# Nanobody Design Against a HicB-like Antitoxin Domain

The target is the HicB-like antitoxin of toxin-antitoxin system domain-containing protein from Coccomyxa, possibly a single domain of it.

Target sequence: MVAYTYQVAVTQDDDSEMTGFCPEAKVTCKAGKQDELKVKMAQEIAKSWEEHRTNGWPEPKPATKRSEADIESDYDNNFFLCVMNVPVDV

Starting nanobody, numbered sequentially along the chain: QVQLVESGGGLVQAGGSLRLSCAASRSLSRFLIVGWYRQAPGKQRELVADIIGNSRTEYADSVKGRFTIARDNAKNTAYLQMNSLKPEDTAVYYCNARDRFDASISLWGQGTQVTVSS

This is the structural model for those sequences.
Amino acid sequence: MVAYTYQVAVTQDDDSEMTGFCPEAKVTCKAGKQDELKVKMAQEIAKSWEEHRTNGWPEPKPATKRSEADIESDYDNNFFLCVMNVPVDV
Amino acid sequence: QVQLVESGGGLVQAGGSLRLSCAASRSLSRFLIVGWYRQAPGKQRELVADIIGNSRTEYADSVKGRFTIARDNAKNTAYLQMNSLKPEDTAVYYCNARDRFDASISLWGQGTQVTVSS
């Protein structure tokens, strides 16, 4: 098993749940609490690895670490909350 | 409703170049990930290249160093520059765009044929 850490962008639209987005794995999850979101994101990233292996696609490894400001620049200012670091064993 | 239309495919000799375009009918900036996929007859569709946000790119190993993805949000268009083409690159190329807030919300174009003759 190999451990990777993903930078997950966390957004929230008004009264909605928080959303995590992992671009490398192309997955999103929603949760009301950040700890819950972290667990869900780790699970979905691991499932994405299985899908990529099955289809022979390139492994969805985390990209080079970016600053929070660089990641925030991908989103509208009104919705971005933070970057969550998500460790995943694959 | 947003539609994606690919263009720029065609027949080219091995070693040649093509530039594919993916035009969005509305604002392309609403999509965090724009990607190119390809599918050869009898094979599964495979990821070729992604651009995430403004400038972060990822490439399949088979095209790295030969292909370049870019996006121009002002023109609502994404591009795939394909250089040093090989017969193995022959496929239908599809543009895909994924929503900024929900990766399960995505759009596909109709595809454009690229044929590389030896």

All structures and binding outcomes here are computed predictions, and none comes from an assay.

## CDR2 near the target's Ala63 loop

The first candidate makes the replacement Glu58→Asp in CDR2, where the glutamate only grazes target Ala63. The sequence containing it is predicted to bind more loosely than its parent, the best design so far, and is dropped. It has no reliable modelled pose, and so faint a contact does not explain the loss.

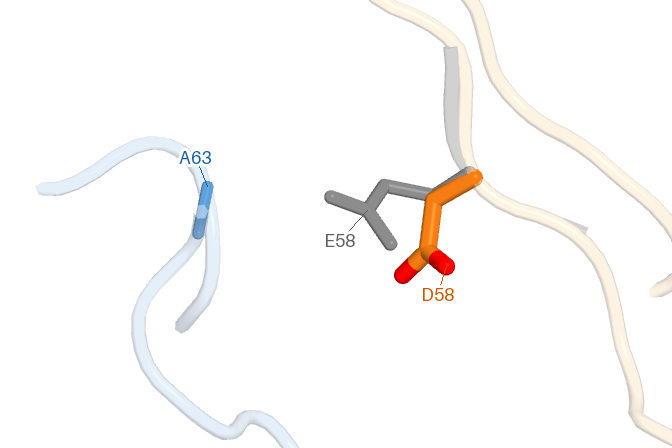
Glu58→Asp near Ala63, with the old side chain gray, the new one orange and target residues blue. The close-ups each come from a single predicted structure, whose polar contacts are dashed; the text follows the consensus of the predictions, so the two can differ.

Arg56→Asp reverses a CDR2 charge. The arginine rests against target Glu24 and Ala63, forming a salt bridge with Glu24 while lying near the like-charged Arg66. This replacement is expected to lower affinity, so the parent stays. No dependable pose emerges, plausibly because aspartate turns attraction to Glu24 into repulsion.

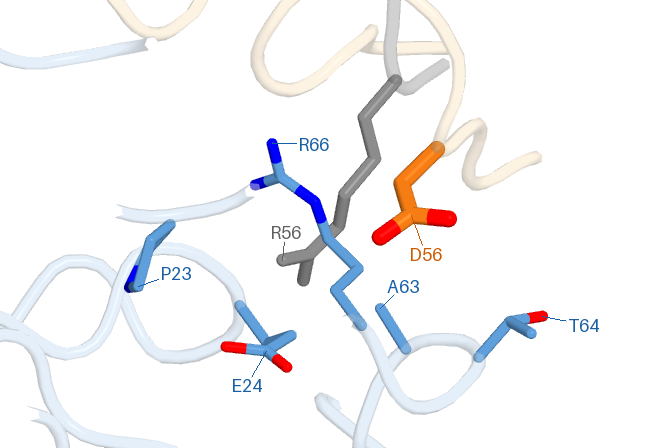
Arg56→Asp with target Pro23, Glu24, Ala63, Thr64 and Arg66.

## The CDRs around target Phe21 and Lys26

The next candidate pairs Phe31→Tyr in CDR1 with Ala103→Leu in CDR3. Phe31 has no lasting target contact, while Ala103 lies on the strand residues Phe21, Lys26 and Val27 and hydrogen-bonds through its backbone to Thr28. The variant shows much better predicted binding and becomes the parent.

Tyr31 likewise makes no steady contact, and Leu103 keeps target Phe21, Lys26 and Thr28 but not Val27. Binder Gln44 now meets target Asn55, while binder Leu32 and Ile33 leave Phe21, and Leu32 also leaves Asp74. Leucine may cover the strand surface more fully, but neither replacement is tested alone.

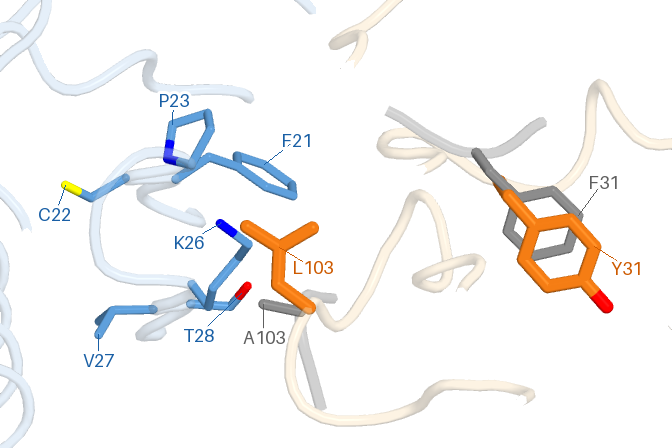
Ala103→Leu and Phe31→Tyr, with target Phe21, Lys26, Val27 and Thr28.

Here Arg56→Ile and Phe101→Asp are examined together. Arg56 pairs with target Glu24 and leans on Arg66, and Phe101 in CDR3 brushes target Phe21 and Thr28. Predicted binding is greatly diminished, and both are discarded. The complex cannot be placed with confidence. Either the loss of a polar group at 56 or a new charge near the target's Phe21 ring could be responsible.

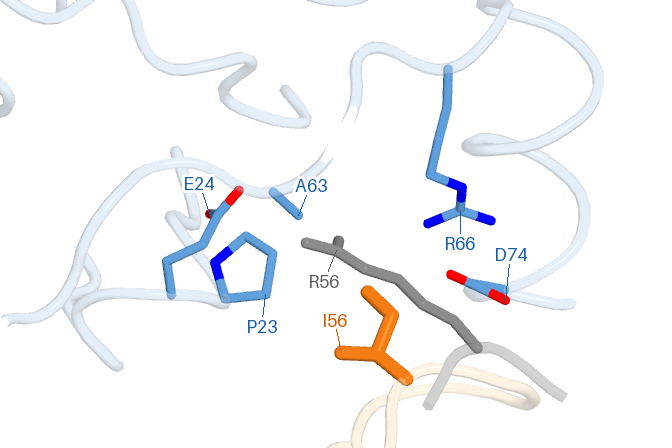
Arg56→Ile with target Pro23, Glu24, Ala63, Arg66 and Asp74.

Asp50→Glu lengthens the CDR2 residue that forms a salt bridge with target Lys26. If it is introduced, binding is predicted to weaken sharply, so Asp50 remains. The model settles on no clear pose. Since the charge is unchanged, the bridge probably depends on the shorter reach of aspartate.

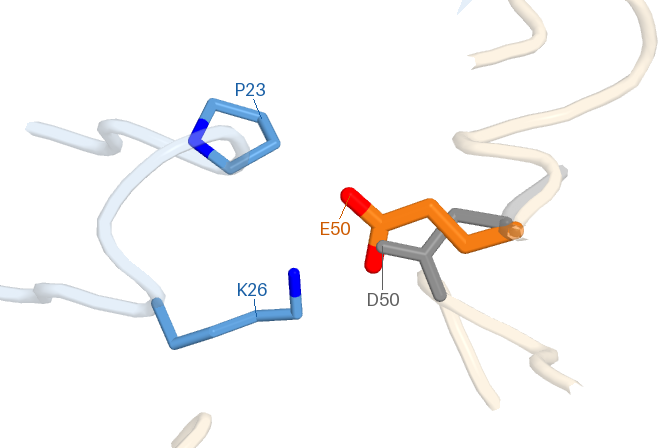
Asp50→Glu laid onto the parent's pose, with target Pro23 and Lys26.

Arg56→Lys keeps the positive charge that sits against target Arg66 and pairs with Glu24. With lysine, the modelled hold on the target loosens greatly, and the parent stands. Lys56 only skims target Ala63 and Thr64; binder Ile33 also loses target Lys26, and binder Gln44 loses Asn55. Lysine apparently cannot reproduce the interactions of arginine's broad, flat tip.

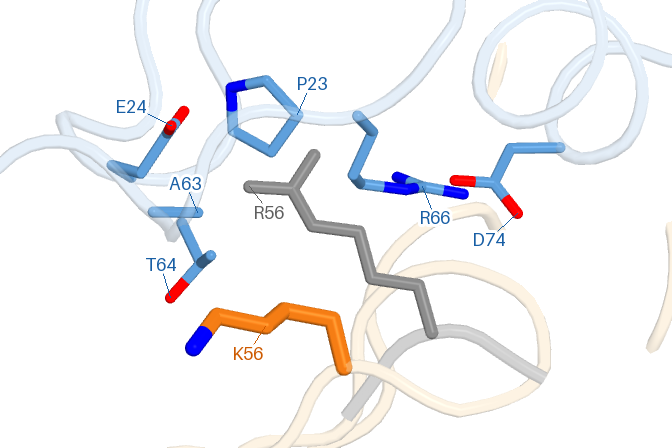
Arg56→Lys with target Glu24, Ala63, Thr64 and Arg66.

Asp102→His alters a CDR3 residue in slight contact with target Thr28. The sequence containing it is predicted to bind far more loosely and is set aside. No trustworthy pose is found. That light contact explains little, though aspartate might help shape the loop.

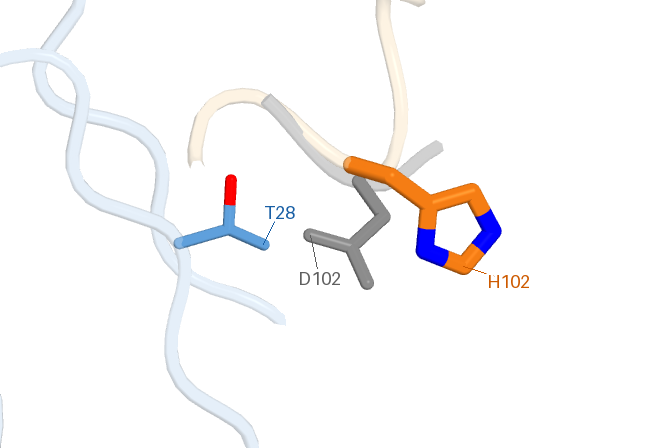
Asp102→His beside target Thr28.

Ile33→His changes a CDR1 residue nestled against target Pro23 and Lys26. The replacement is expected to lower affinity greatly, so Ile33 is kept. The pose becomes uncertain. A polar ring probably fits poorly against proline and the hydrocarbon stem of lysine.

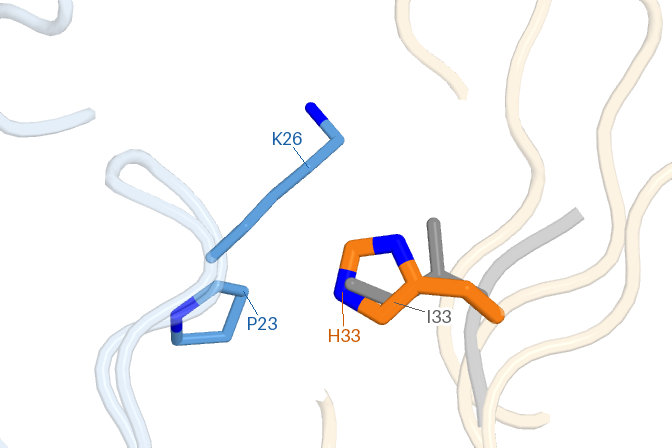
Ile33→His with target Pro23 and Lys26.

## CDR3 along the target's strands and Asn78 loop

Ser104→Met replaces a CDR3 residue that has no persistent target contact. The variant shows better predicted binding and becomes the parent. Met104 lies against target Val27, which binder Leu103 now reaches too. Binder Gln44 hydrogen-bonds to the backbone of target Asn55, while binder Arg56 gives up its bridge to Glu24. Added nonpolar contact around Val27 is a likely source of the gain.

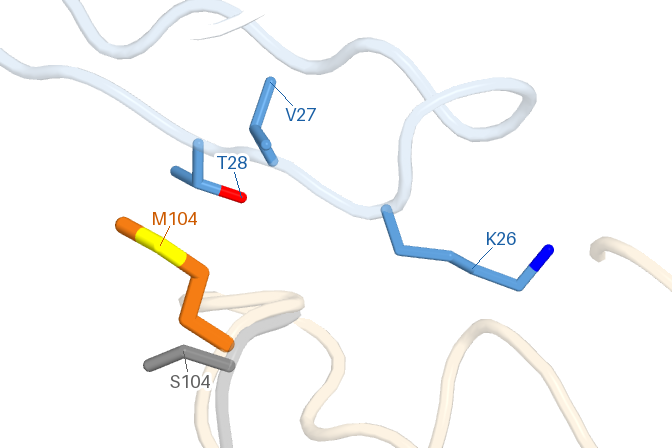
Ser104→Met with target Lys26, Val27 and Thr28.

Here Arg100→Asp and Met104→Gly are examined. Arg100 hydrogen-bonds to the backbone of target Asp76, rests on Asn78 and bonds to it through its own backbone, while Met104 covers Val27. Predicted binding is greatly diminished, and the parent is retained. No convincing pose results. An acid near target Asp76 and the missing methionine side chain could each contribute.

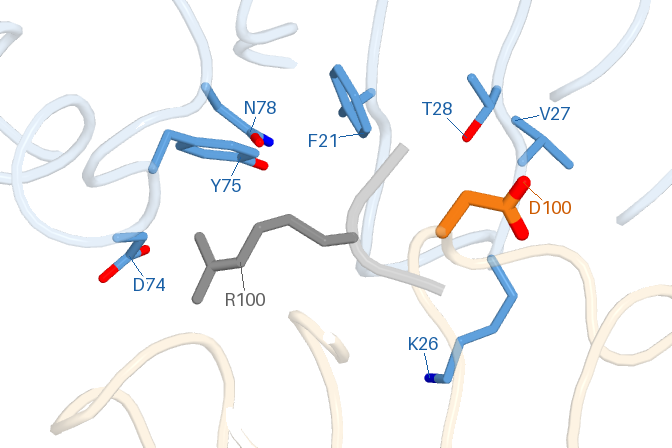
Arg100→Asp laid onto the parent's pose, with target Asp74, Tyr75 and Asn78.

Arg100→Gln changes only the residue engaging target Asp76 and Asn78. If it is introduced, binding is predicted to weaken severely, so arginine stays. The pose is again unresolved. Glutamine can donate hydrogen bonds, which suggests that arginine's length or charge matters beside this acidic stretch.

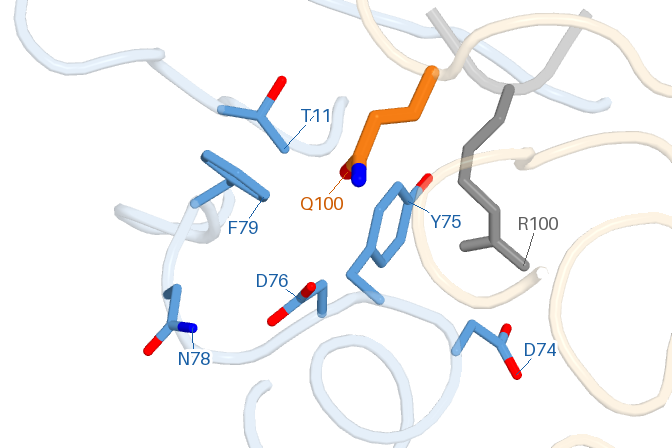
Arg100→Gln with target Asp74, Tyr75, Asp76 and Asn78.

Arg98→Pro affects a CDR3 residue lying against target Lys26. With proline, the modelled hold loosens drastically, and the candidate is dropped. It yields no firm pose. Proline removes a long side chain and restricts the backbone, which may distort the base of the loop.

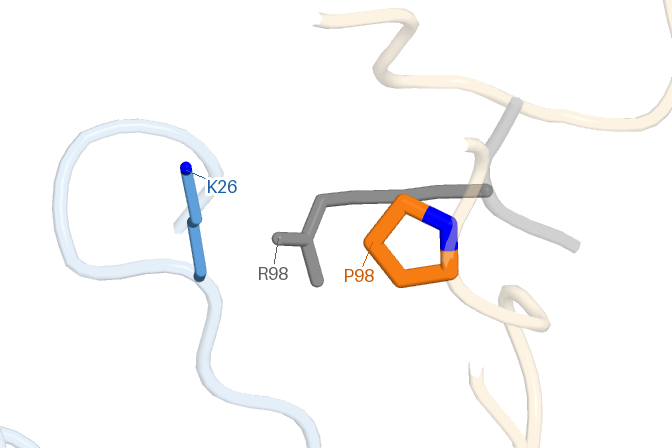
Arg98→Pro beside target Lys26.

Leu103→Arg puts a charge where leucine covers target Phe21, Lys26 and Val27 and makes a backbone hydrogen bond to Thr28. The sequence containing it is predicted to bind much more loosely, so Leu103 remains. No reliable pose is obtained. Arginine probably suits neither the greasy surface nor the positive charge of Lys26.

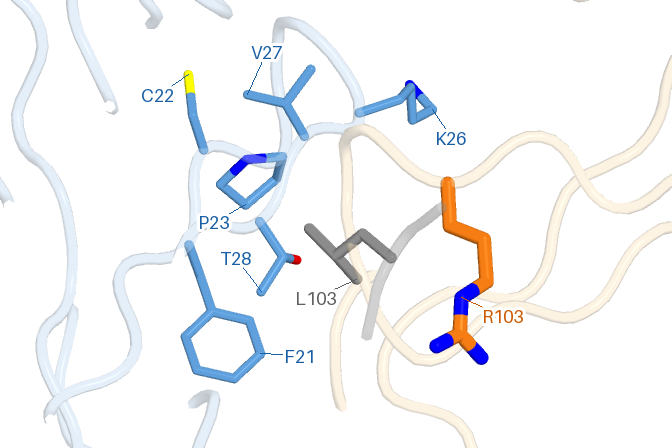
Leu103→Arg laid onto the parent's pose, with target Phe21, Lys26, Val27 and Thr28.

## CDR2 beside target Arg66 and Asp74

Arg56→Phe introduces an aromatic ring. In the current parent, Arg56 forms a salt bridge with the target's helical Asp74 and presses against the like-charged Arg66. The replacement is expected to lower affinity greatly and is not kept. Phe56 rests on target Ala63 and Arg66. It removes the repulsion, but likely offers too little to replace the lost polar interaction.

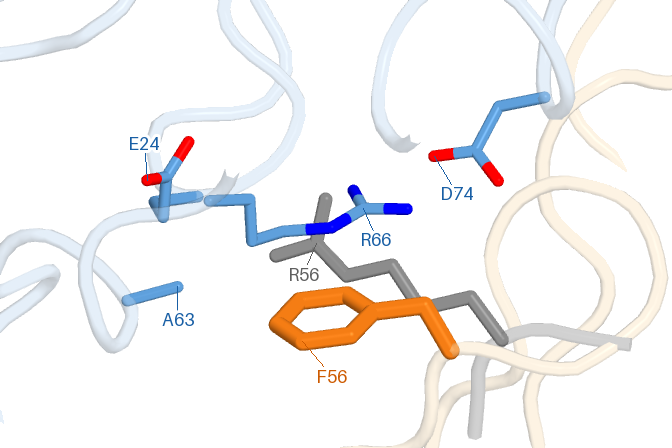
Arg56→Phe with target Glu24, Ala63, Arg66 and Asp74.

Arg56→His puts a different ring in place of the same arginine, between target Arg66 and Asp74. The variant shows better predicted binding and becomes the parent. His56 both lies against Arg66 and hydrogen-bonds to it, though the Asp74 bridge is gone. Histidine is mostly neutral and can accept a hydrogen bond, so it plausibly turns a repelling neighbour into a partner, as phenylalanine and lysine cannot.

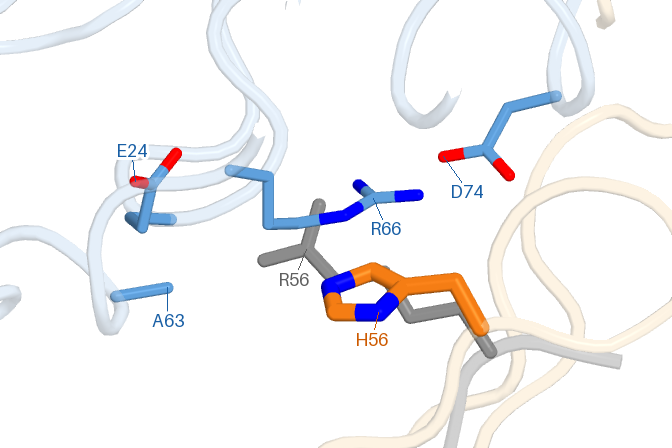
Arg56→His with target Glu24, Ala63, Arg66 and Asp74.

Here Gly53→Arg in CDR2 and Met104→Gln in CDR3 are examined. Gly53 just reaches target Asp74, and Met104 now only skims Lys26, Val27 and Thr28. Predicted binding is greatly diminished, and neither replacement is carried forward.

Arg53 rests on target Asp74 and binder Glu58 gains Ala63, but Gln104 merely grazes Lys26 and binder Leu103 loses Val27. Poorer coverage of Val27 or the loss of glycine's flexibility could be the cause; this candidate cannot separate them.

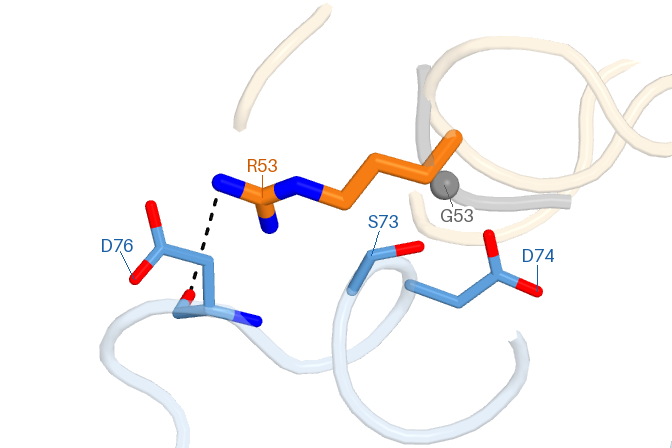
Gly53→Arg with target Ser73, Asp74 and Asp76.

## The whole interface

The best design carries Phe31→Tyr, Arg56→His, Ala103→Leu and Ser104→Met. It is predicted to bind far better than the starting nanobody, with a confidently modelled interface.

Its sequence is: QVQLVESGGGLVQAGGSLRLSCAASRSLSRYLIVGWYRQAPGKQRELVADIIGNSHTEYADSVKGRFTIARDNAKNTAYLQMNSLKPEDTAVYYCNARDRFDLMISLWGQGTQVTVSS

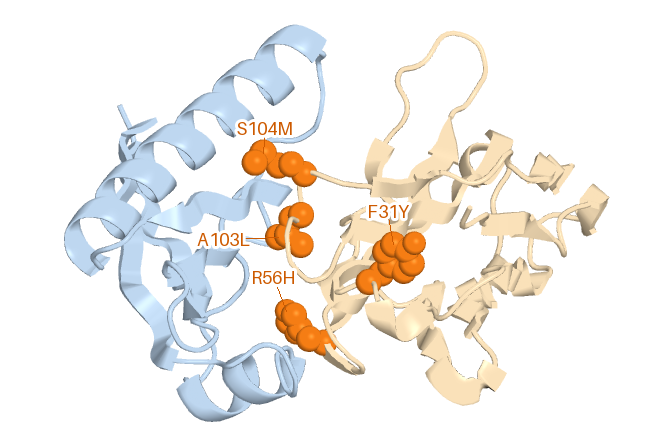
The final complex, with the target pale blue, the binder pale orange and side chains that differ from the start as orange spheres.

The predictions favor nonpolar side chains over the target's strands and Pro23. Binder Leu103 covers Phe21, Lys26 and Val27 and hydrogen-bonds through its backbone to Thr28, while binder Ile33 meets Pro23. Methionine is favored at 104, although its own contact ends up light.

They also favor closely matched polar partners: the short acid Asp50 for target Lys26, Arg98 alongside that lysine, Arg100 at target Asn78, and the hydrogen-bonding ring of His56 at target Arg66. The binder's Leu32 on Tyr75, Ile52 on Pro23 and Asp74, and framework Gln44 on the Asn55 backbone complete the modelled interface, though none is varied.

The predictions argue against a positive charge at 103, a polar ring at 33, proline at 98, glutamine at 100, and aspartate, lysine or phenylalanine at 56. Even charge-preserving replacements at 50 and 58 lower predicted affinity, as does histidine at the lightly contacting position 102, so neither similar chemistry nor a faint contact makes a change safe.